Tuning a nanobody against the probable cyclase otaY

The target is the probable cyclase otaY from Aspergillus niger: MDLKSRAETFLTTIVNRRETASIEHYLHPDAQFKHNDLPSMSTAELLAFWPQVLDESPDFRVQILATIAEGLRVWVYSRVEGRLGKGVMDDVHMLEFDGNGLLIRSRGIQREVVEEMEK

The starting binder is a nanobody: QVQLVETGGGLVQPGGSLRLSCTASGFTFSYSYEHWVRQAPGKGLEWLSGIIQAENFSFYADSVKGRFTISRDNAKNTLYLQMNSLQPDDTAVYFCAKKVTVSPTGNEEYWGQGTQVTVSS

Computed backbone of the complex, before any changes:
Amino acid sequence: MDLKSRAETFLTTIVNRRETASIEHYLHPDAQFKHNDLPSMSTAELLAFWPQVLDESPDFRVQILATIAEGLRVWVYSRVEGRLGKGVMDDVHMLEFDGNGLLIRSRGIQREVVEEMEK
Amino acid sequence: QVQLVETGGGLVQPGGSLRLSCTASGFTFSYSYEHWVRQAPGKGLEWLSGIIQAENFSFYADSVKGRFTISRDNAKNTLYLQMNSLQPDDTAVYFCAKKVTVSPTGNEEYWGQGTQVTVSS
Repeated sequence: MDLKSRAETFLTTIVNRRETASIEHYLHPDAQFKHNDLPSMSTAELLAFWPQVLDESPDFRVQILATIAEGLRVWVYSRVEGRLGKGVMDDVHMLEFDGNGLLIRSRGIQREVVEEMEK
Repeated sequence: QVQLVETGGGLVQPGGSLRLSCTASGFTFSYSYEHWVRQAPGKGLEWLSGIIQAENFSFYADSVKGRFTISRDNAKNTLYLQMNSLQPDDTAVYFCAKKVTVSPTGNEEYWGQGTQVTVSS
């Protein structure tokens, strides 16, 4: 299974193409998702969270910059922009899949790019 | 120790409204996530809504979106759930919960004891 492509497709299909109905097909029902300092979210919470972030941010886009994979783990470095109330962000998603290609664990780290160009 | 106490449940007619409150006491963290969950008779837990105050972001399960509104009063350390257009299927015990990050990979979660909401003619 090409988990590198699966991870990239997961992010771009949902964010850039806004095909949010497909999120459930990528997720293990018992998955845990942690981003920055926020406490972990369950699959149910993530299924509500992600589409509603996209609804509030019609210009939200992701550009994949680099992806590395080893075994069941895939790290995706991307640039994100267009989130309402936020500047351009550098983002790393550290994804772990189960043996069936379902996302069972993720951790995201996101930081704004230097703000001196921001008004 | 964090303690959560829900209030505001009761009996209401179909189409009616209720506002639940959840008052927290004890130590609080800057990076917390608060949410509401319900348990209907004979059913499992159903997540309803969450709020991330530091991000000014609230989100909802499809079953309640448009009818329920989550909010917070920071001065009173109180979480609210405004429930409108209630129907018999909304009958449940409602719990508030608070998750906090305690390490780069760890969380702790605190729950109230629940408040009963009954929607009936």

Numbering runs sequentially along each chain, without an antibody scheme. The site on the target runs from strand residue K34 through a loop, N36 to M41, into a helical face bearing E45, A48, F49, Q52, V53 and E56, with R83, K86 and R107 nearby. The nanobody's CDR1 and CDR3 loops mostly meet the target loop, while CDR2 and part of the framework cover the helical face.

All structures and outcomes here come from comparing computed models, and none is measured. Each round makes one or more swaps in the reference, the best binder design so far.

1. What does F59M do in CDR2? The variant is predicted to bind more weakly, so F59 stays. The phenyl ring lies against target M41, E45, A48, F49 and Q52, whereas methionine keeps only F49 and Q52. Binder Y33 and W47 also lose contacts with target E45. A flexible chain probably fills this broad patch less well than a ring.

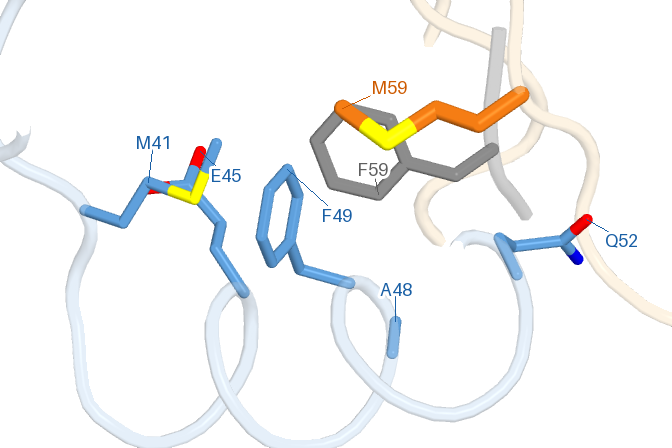
F59M beside target M41, E45, A48, F49 and Q52, with the old side chain gray, the new one orange and target residues blue. In every panel, a dashed line is a polar contact in that particular model; some don't hold up in repeat predictions, and the text doesn't count them.

2. How do H35N in CDR1 and K99R in CDR3 fare together? They bring a slight predicted gain, and both enter the reference. H35 only grazes target E45, but N35 hydrogen bonds to it. R99 keeps the lysine's contacts with target P39, S40 and E45, including the salt bridge, while binder N107 stops packing against S40. The new bond may help, but neither swap is tested alone.

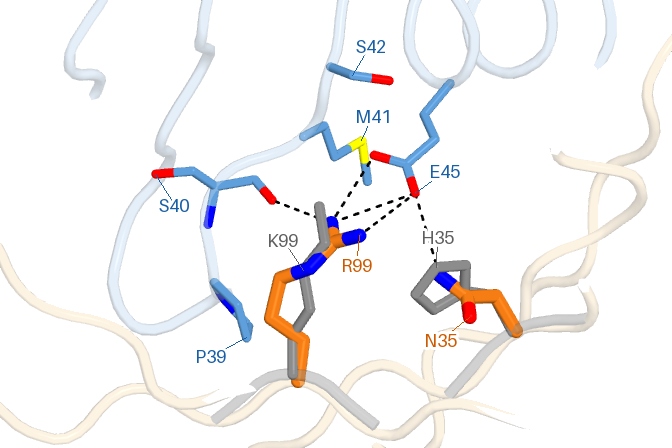
H35N and K99R near target P39, S40, M41, S42 and E45.

3. What about N107D in CDR3? The modelled interaction gets stronger, and the swap is carried forward. Like asparagine, aspartate rests on target P39 and hydrogen bonds to S40, but it adds a salt bridge to target K34 and a bond to the S40 backbone. The backbone of binder P104 also gains a bond to target R107. A similarly sized side chain with a negative charge likely suits the nearby lysine.

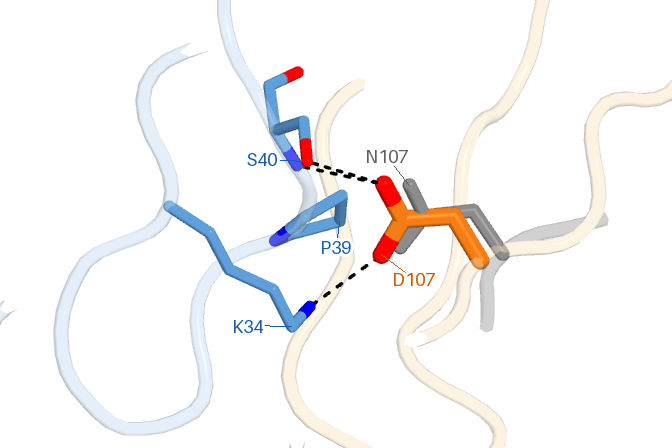
N107D with target K34, P39 and S40.

4. Does T101N in CDR3 make a difference? Predicted binding is about the same, and T101 remains. Both residues hydrogen bond to target K34 and the D37 backbone. Asparagine trades a bond to the target's L38 backbone for packing against D37 and P39, while binder F59 loses touch with target M41. These changes may simply cancel.

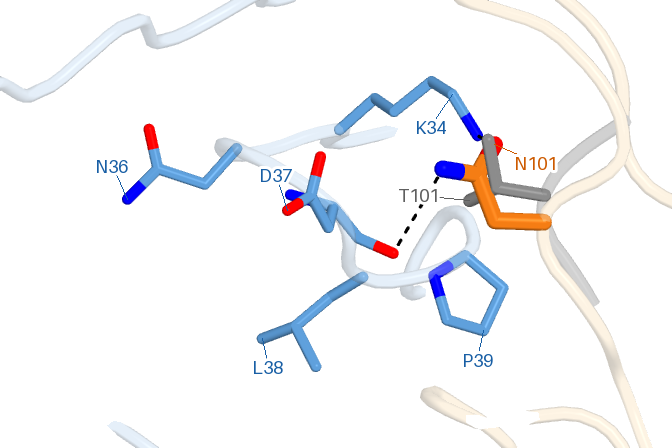
T101N among target K34, N36, D37, L38 and P39.

5. What happens with T101F and P104D, both in CDR3? The pair is disfavored by the calculation and set aside. F101 leans on target K34 but gives up threonine's hydrogen bonds. D104 loses proline's backbone bond to target R107 and finds no lasting partner. Binder N35 and W47 also lose their bonds to target E45. This round alone cannot divide the blame.

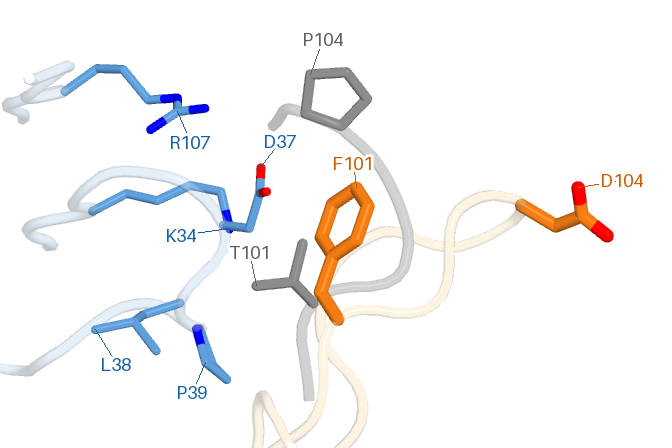
T101F and P104D with target K34, D37, L38, P39 and R107.

6. And if P104D comes with Y31N and S32Y in CDR1? This is expected to be a weaker binder, so the reference stands. Y31's packing against target D37 and L38 gives way to glancing contacts from N31 and Y32. D104 merely brushes target K34 and R107, and binder Y33, N35 and W47 all lose hydrogen bonds to target E45. P104D, shared with round 5, becomes a suspect.

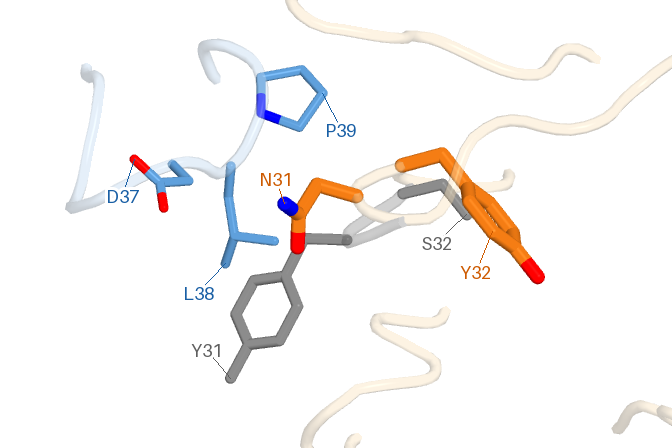
Y31N and S32Y beside target D37, L38 and P39.

7. How does CDR2 respond to F57L? The modelled interaction holds about level, and the swap is not kept. F57 touches target F49, Q52, V53 and E56, while leucine retains just the hydrophobic F49 and V53. Binder T101 adds packing against target K34. Covering the nonpolar part of the helix may be enough at position 57.

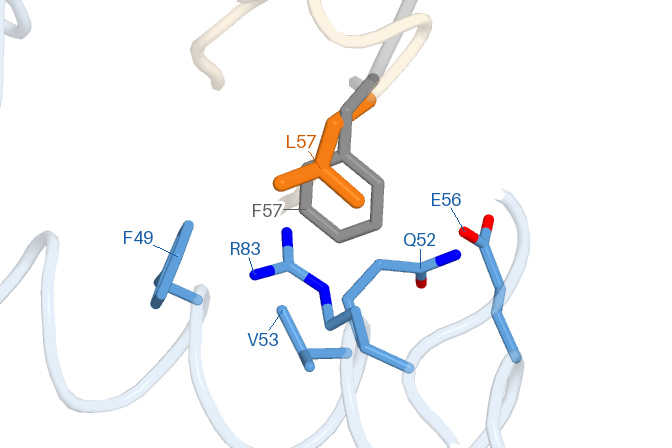
F57L near target F49, Q52, V53, E56 and R83.

8. What comes of pairing S32I with P104E? The calculation has no real preference, so nothing is carried forward. Neither serine nor isoleucine at position 32 makes a consistent target contact. E104 replaces the backbone bond to target R107 with a salt bridge, while binder N35 and W47 lose their bonds to target E45. Glutamate's extra length may let it engage an arginine that aspartate hardly reaches.

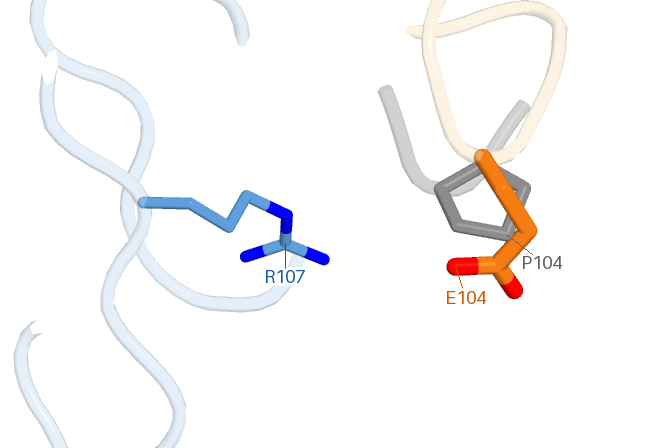
P104E and target R107.

9. What does P104W do on its own? It is predicted to bind about as tightly as the reference, which keeps P104. Tryptophan preserves the backbone bond to target R107 and spreads over target M94, R107 and I109. Among shifts elsewhere, binder Y31 comes away from target D37, and binder W47 loses its bond to target E45. The added surface brings no evident net benefit.

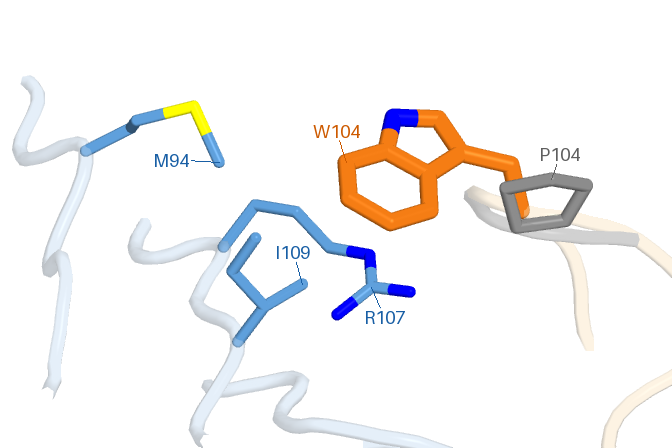
P104W with target M94, R107 and I109.

10. How do F57I, P104D and the neighboring T105D combine? The result is a predicted loss, and all three are dropped. I57 holds target F49, Q52 and V53 but not E56. Neither aspartate settles against the target, so P104's bond to target R107 and T105's faint contact with target K34 disappear. P104D is again present, though still in company.

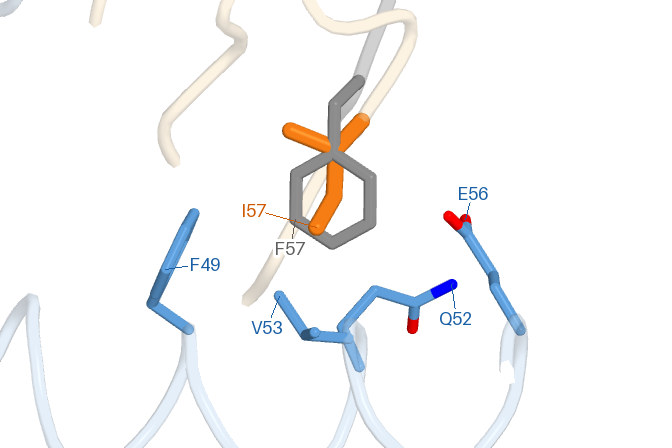
F57I against target F49, Q52, V53 and E56.

11. What about a different ring, with F59H? The modelled interaction gets weaker, and phenylalanine stays. Histidine still meets target M41, E45, A48 and F49, and even hydrogen bonds to the backbone of E45 and F49. However, it loses target Q52, and binder Y33, N35 and W47 lose their bonds to E45. A smaller, more polar ring seems a poorer match for this largely nonpolar patch.

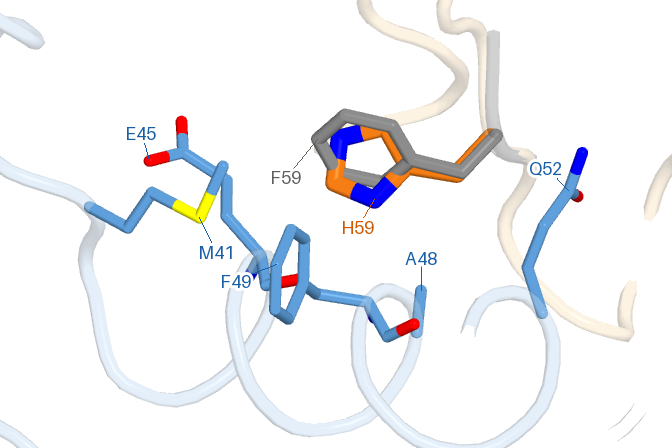
F59H among target M41, E45, A48, F49 and Q52.

12. What do Y31N and S32Y do by themselves? Predicted binding hardly moves, and the reference is unchanged. Neither new residue keeps a stable hold on the target, so Y31's packing against target D37 and L38 looks dispensable. Round 6 differs only by P104D, which ties that loss to the aspartate. Binder P104's bond to target R107 vanishes here too, so its absence is an unlikely explanation. The cost may instead come from a poorly paired charge.

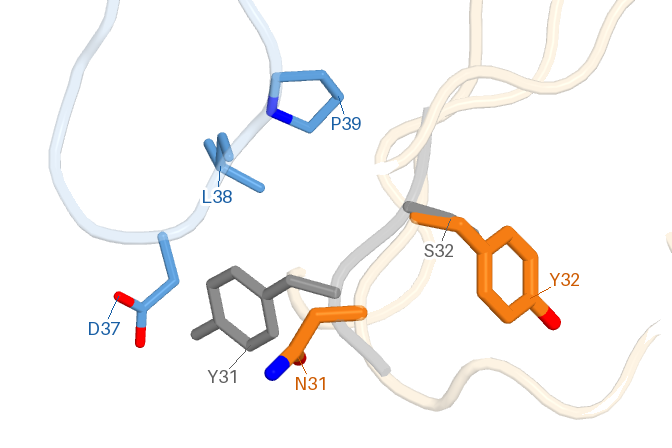
Y31N and S32Y near target D37, L38 and P39.

13. How does F59Q compare? It produces a large predicted loss and is discarded. Phenylalanine spans target M41, E45, A48, F49 and Q52, but with glutamine the nanobody cannot be placed reliably, leaving no new contacts to interpret. Together with methionine and histidine, this suggests that the position needs both a broad ring and hydrophobic character.

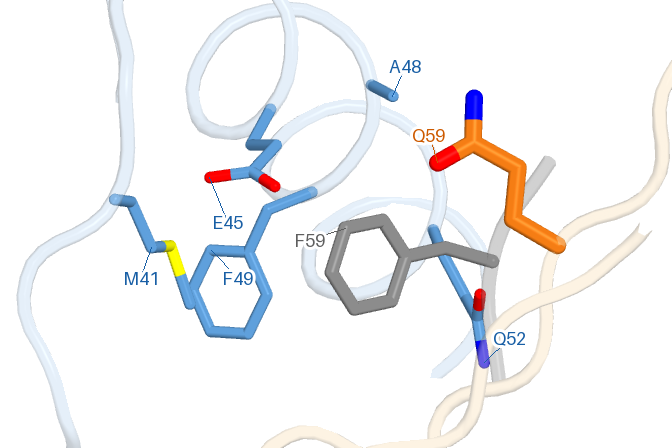
F59Q shown with target M41, E45, A48, F49 and Q52.

14. What if F57I is paired with T101F? The calculation puts the pair about level with the reference, which stays. I57 covers target F49, Q52 and V53, and F101 exchanges threonine's hydrogen bonds for packing across target K34, D37, L38 and P39. Binder S103 gains a backbone bond to K34, while some bonds to target E45 and R107 go. Packing apparently can stand in for polar contacts here.

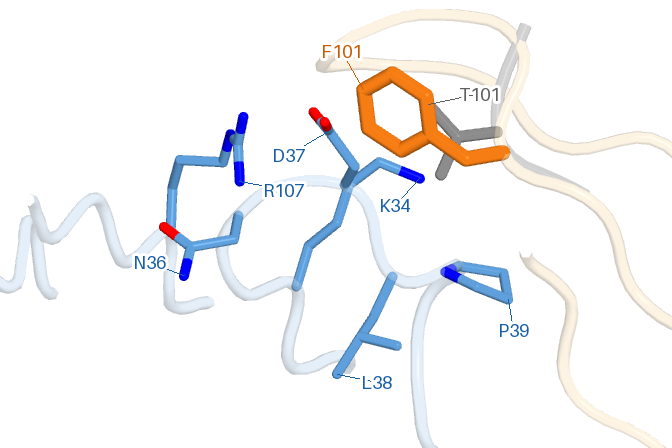
T101F with target K34, N36, D37, L38, P39 and R107.

15. And T101F alongside S32Y? No real change in binding is predicted, and neither is adopted. F101 again lies across target K34, D37, L38 and P39, and Y32 reaches L38 and P39 where serine had no regular contact. In return, binder Y31 loses target D37, and binder N35 and W47 lose their bonds to target E45, perhaps offsetting the new packing.

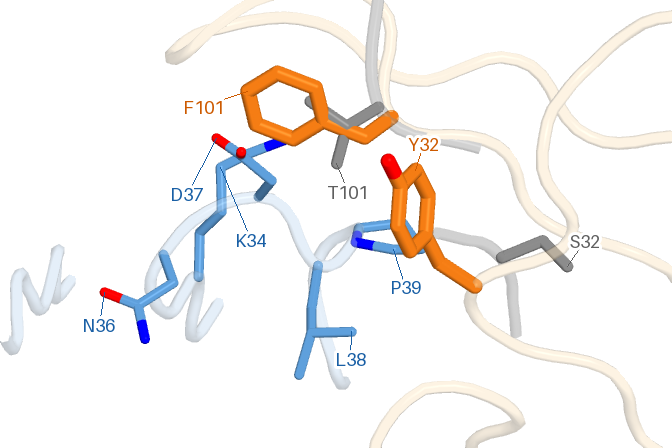
S32Y and T101F beside target K34, N36, D37, L38 and P39.

16. What happens when Y31N, F57I and T101F come together? This variant is predicted to bind slightly more tightly and becomes the reference. N31 keeps contact with target D37 but gives up L38, while I57 and F101 pack as in round 14. Binder E55 gains a salt bridge to target R83, though that also appears in disfavored variants. Only Y31N separates this design from round 14, so it seems to tip the balance in this setting. The contacts do not show why.

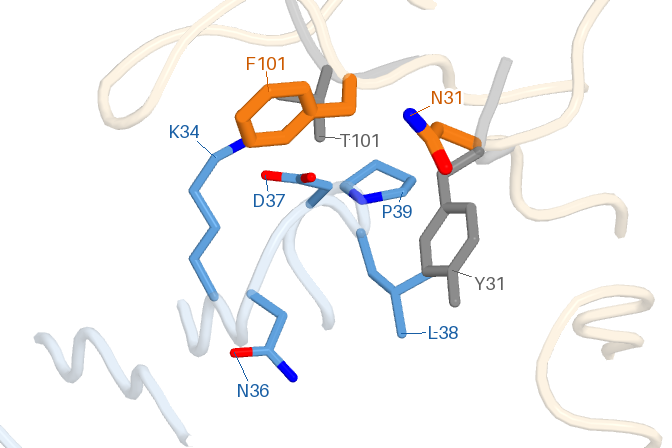
Y31N and T101F near target K34, N36, D37, L38 and P39.

The best design overall carries Y31N, H35N, F57I, K99R, T101F and N107D. Its interface is modelled with confidence, and it is expected to be a far stronger binder than the start.

Its sequence is: QVQLVETGGGLVQPGGSLRLSCTASGFTFSNSYENWVRQAPGKGLEWLSGIIQAENISFYADSVKGRFTISRDNAKNTLYLQMNSLQPDDTAVYFCAKRVFVSPTGDEEYWGQGTQVTVSS

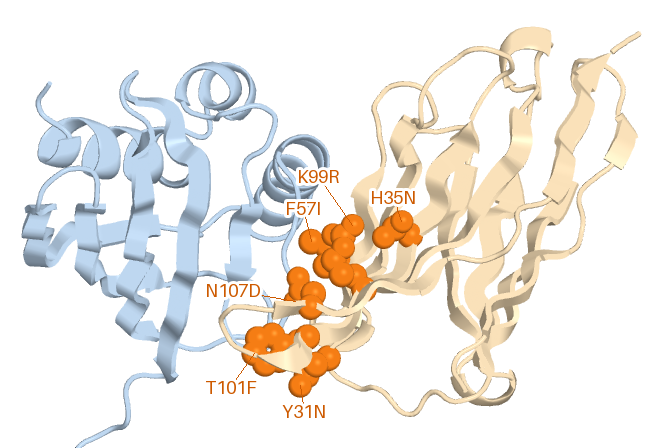
The whole final complex, with the target pale blue, the binder pale orange and side chains that differ from the start as orange spheres.

So what does otaY want from a binder? On the helical face, the predictions favor phenylalanine at binder position 59, set against target M41, A48 and F49 and flanked by binder W47 and I52. Position 57 is more forgiving, with phenylalanine, leucine and isoleucine all covering target F49 and V53.

Around that hydrophobic core, the predictions favor charges with partners. The clearest case is aspartate at binder position 107, which pairs with target K34 and bonds to S40. Binder R99 and Y33 hold target E45, and binder E55 meets target R83 and K86, although Y33 and E55 are never varied. Along the target loop, binder position 101 accepts either a small hydrogen bonding residue or a phenyl ring, and asparagine at 31 is slightly favored alongside I57 and F101.

The calculation argues against methionine, histidine and especially glutamine at binder position 59, and against aspartate at 104. Extra bulk at 32 or 104 is tolerated but earns no predicted gain, even when it adds contacts.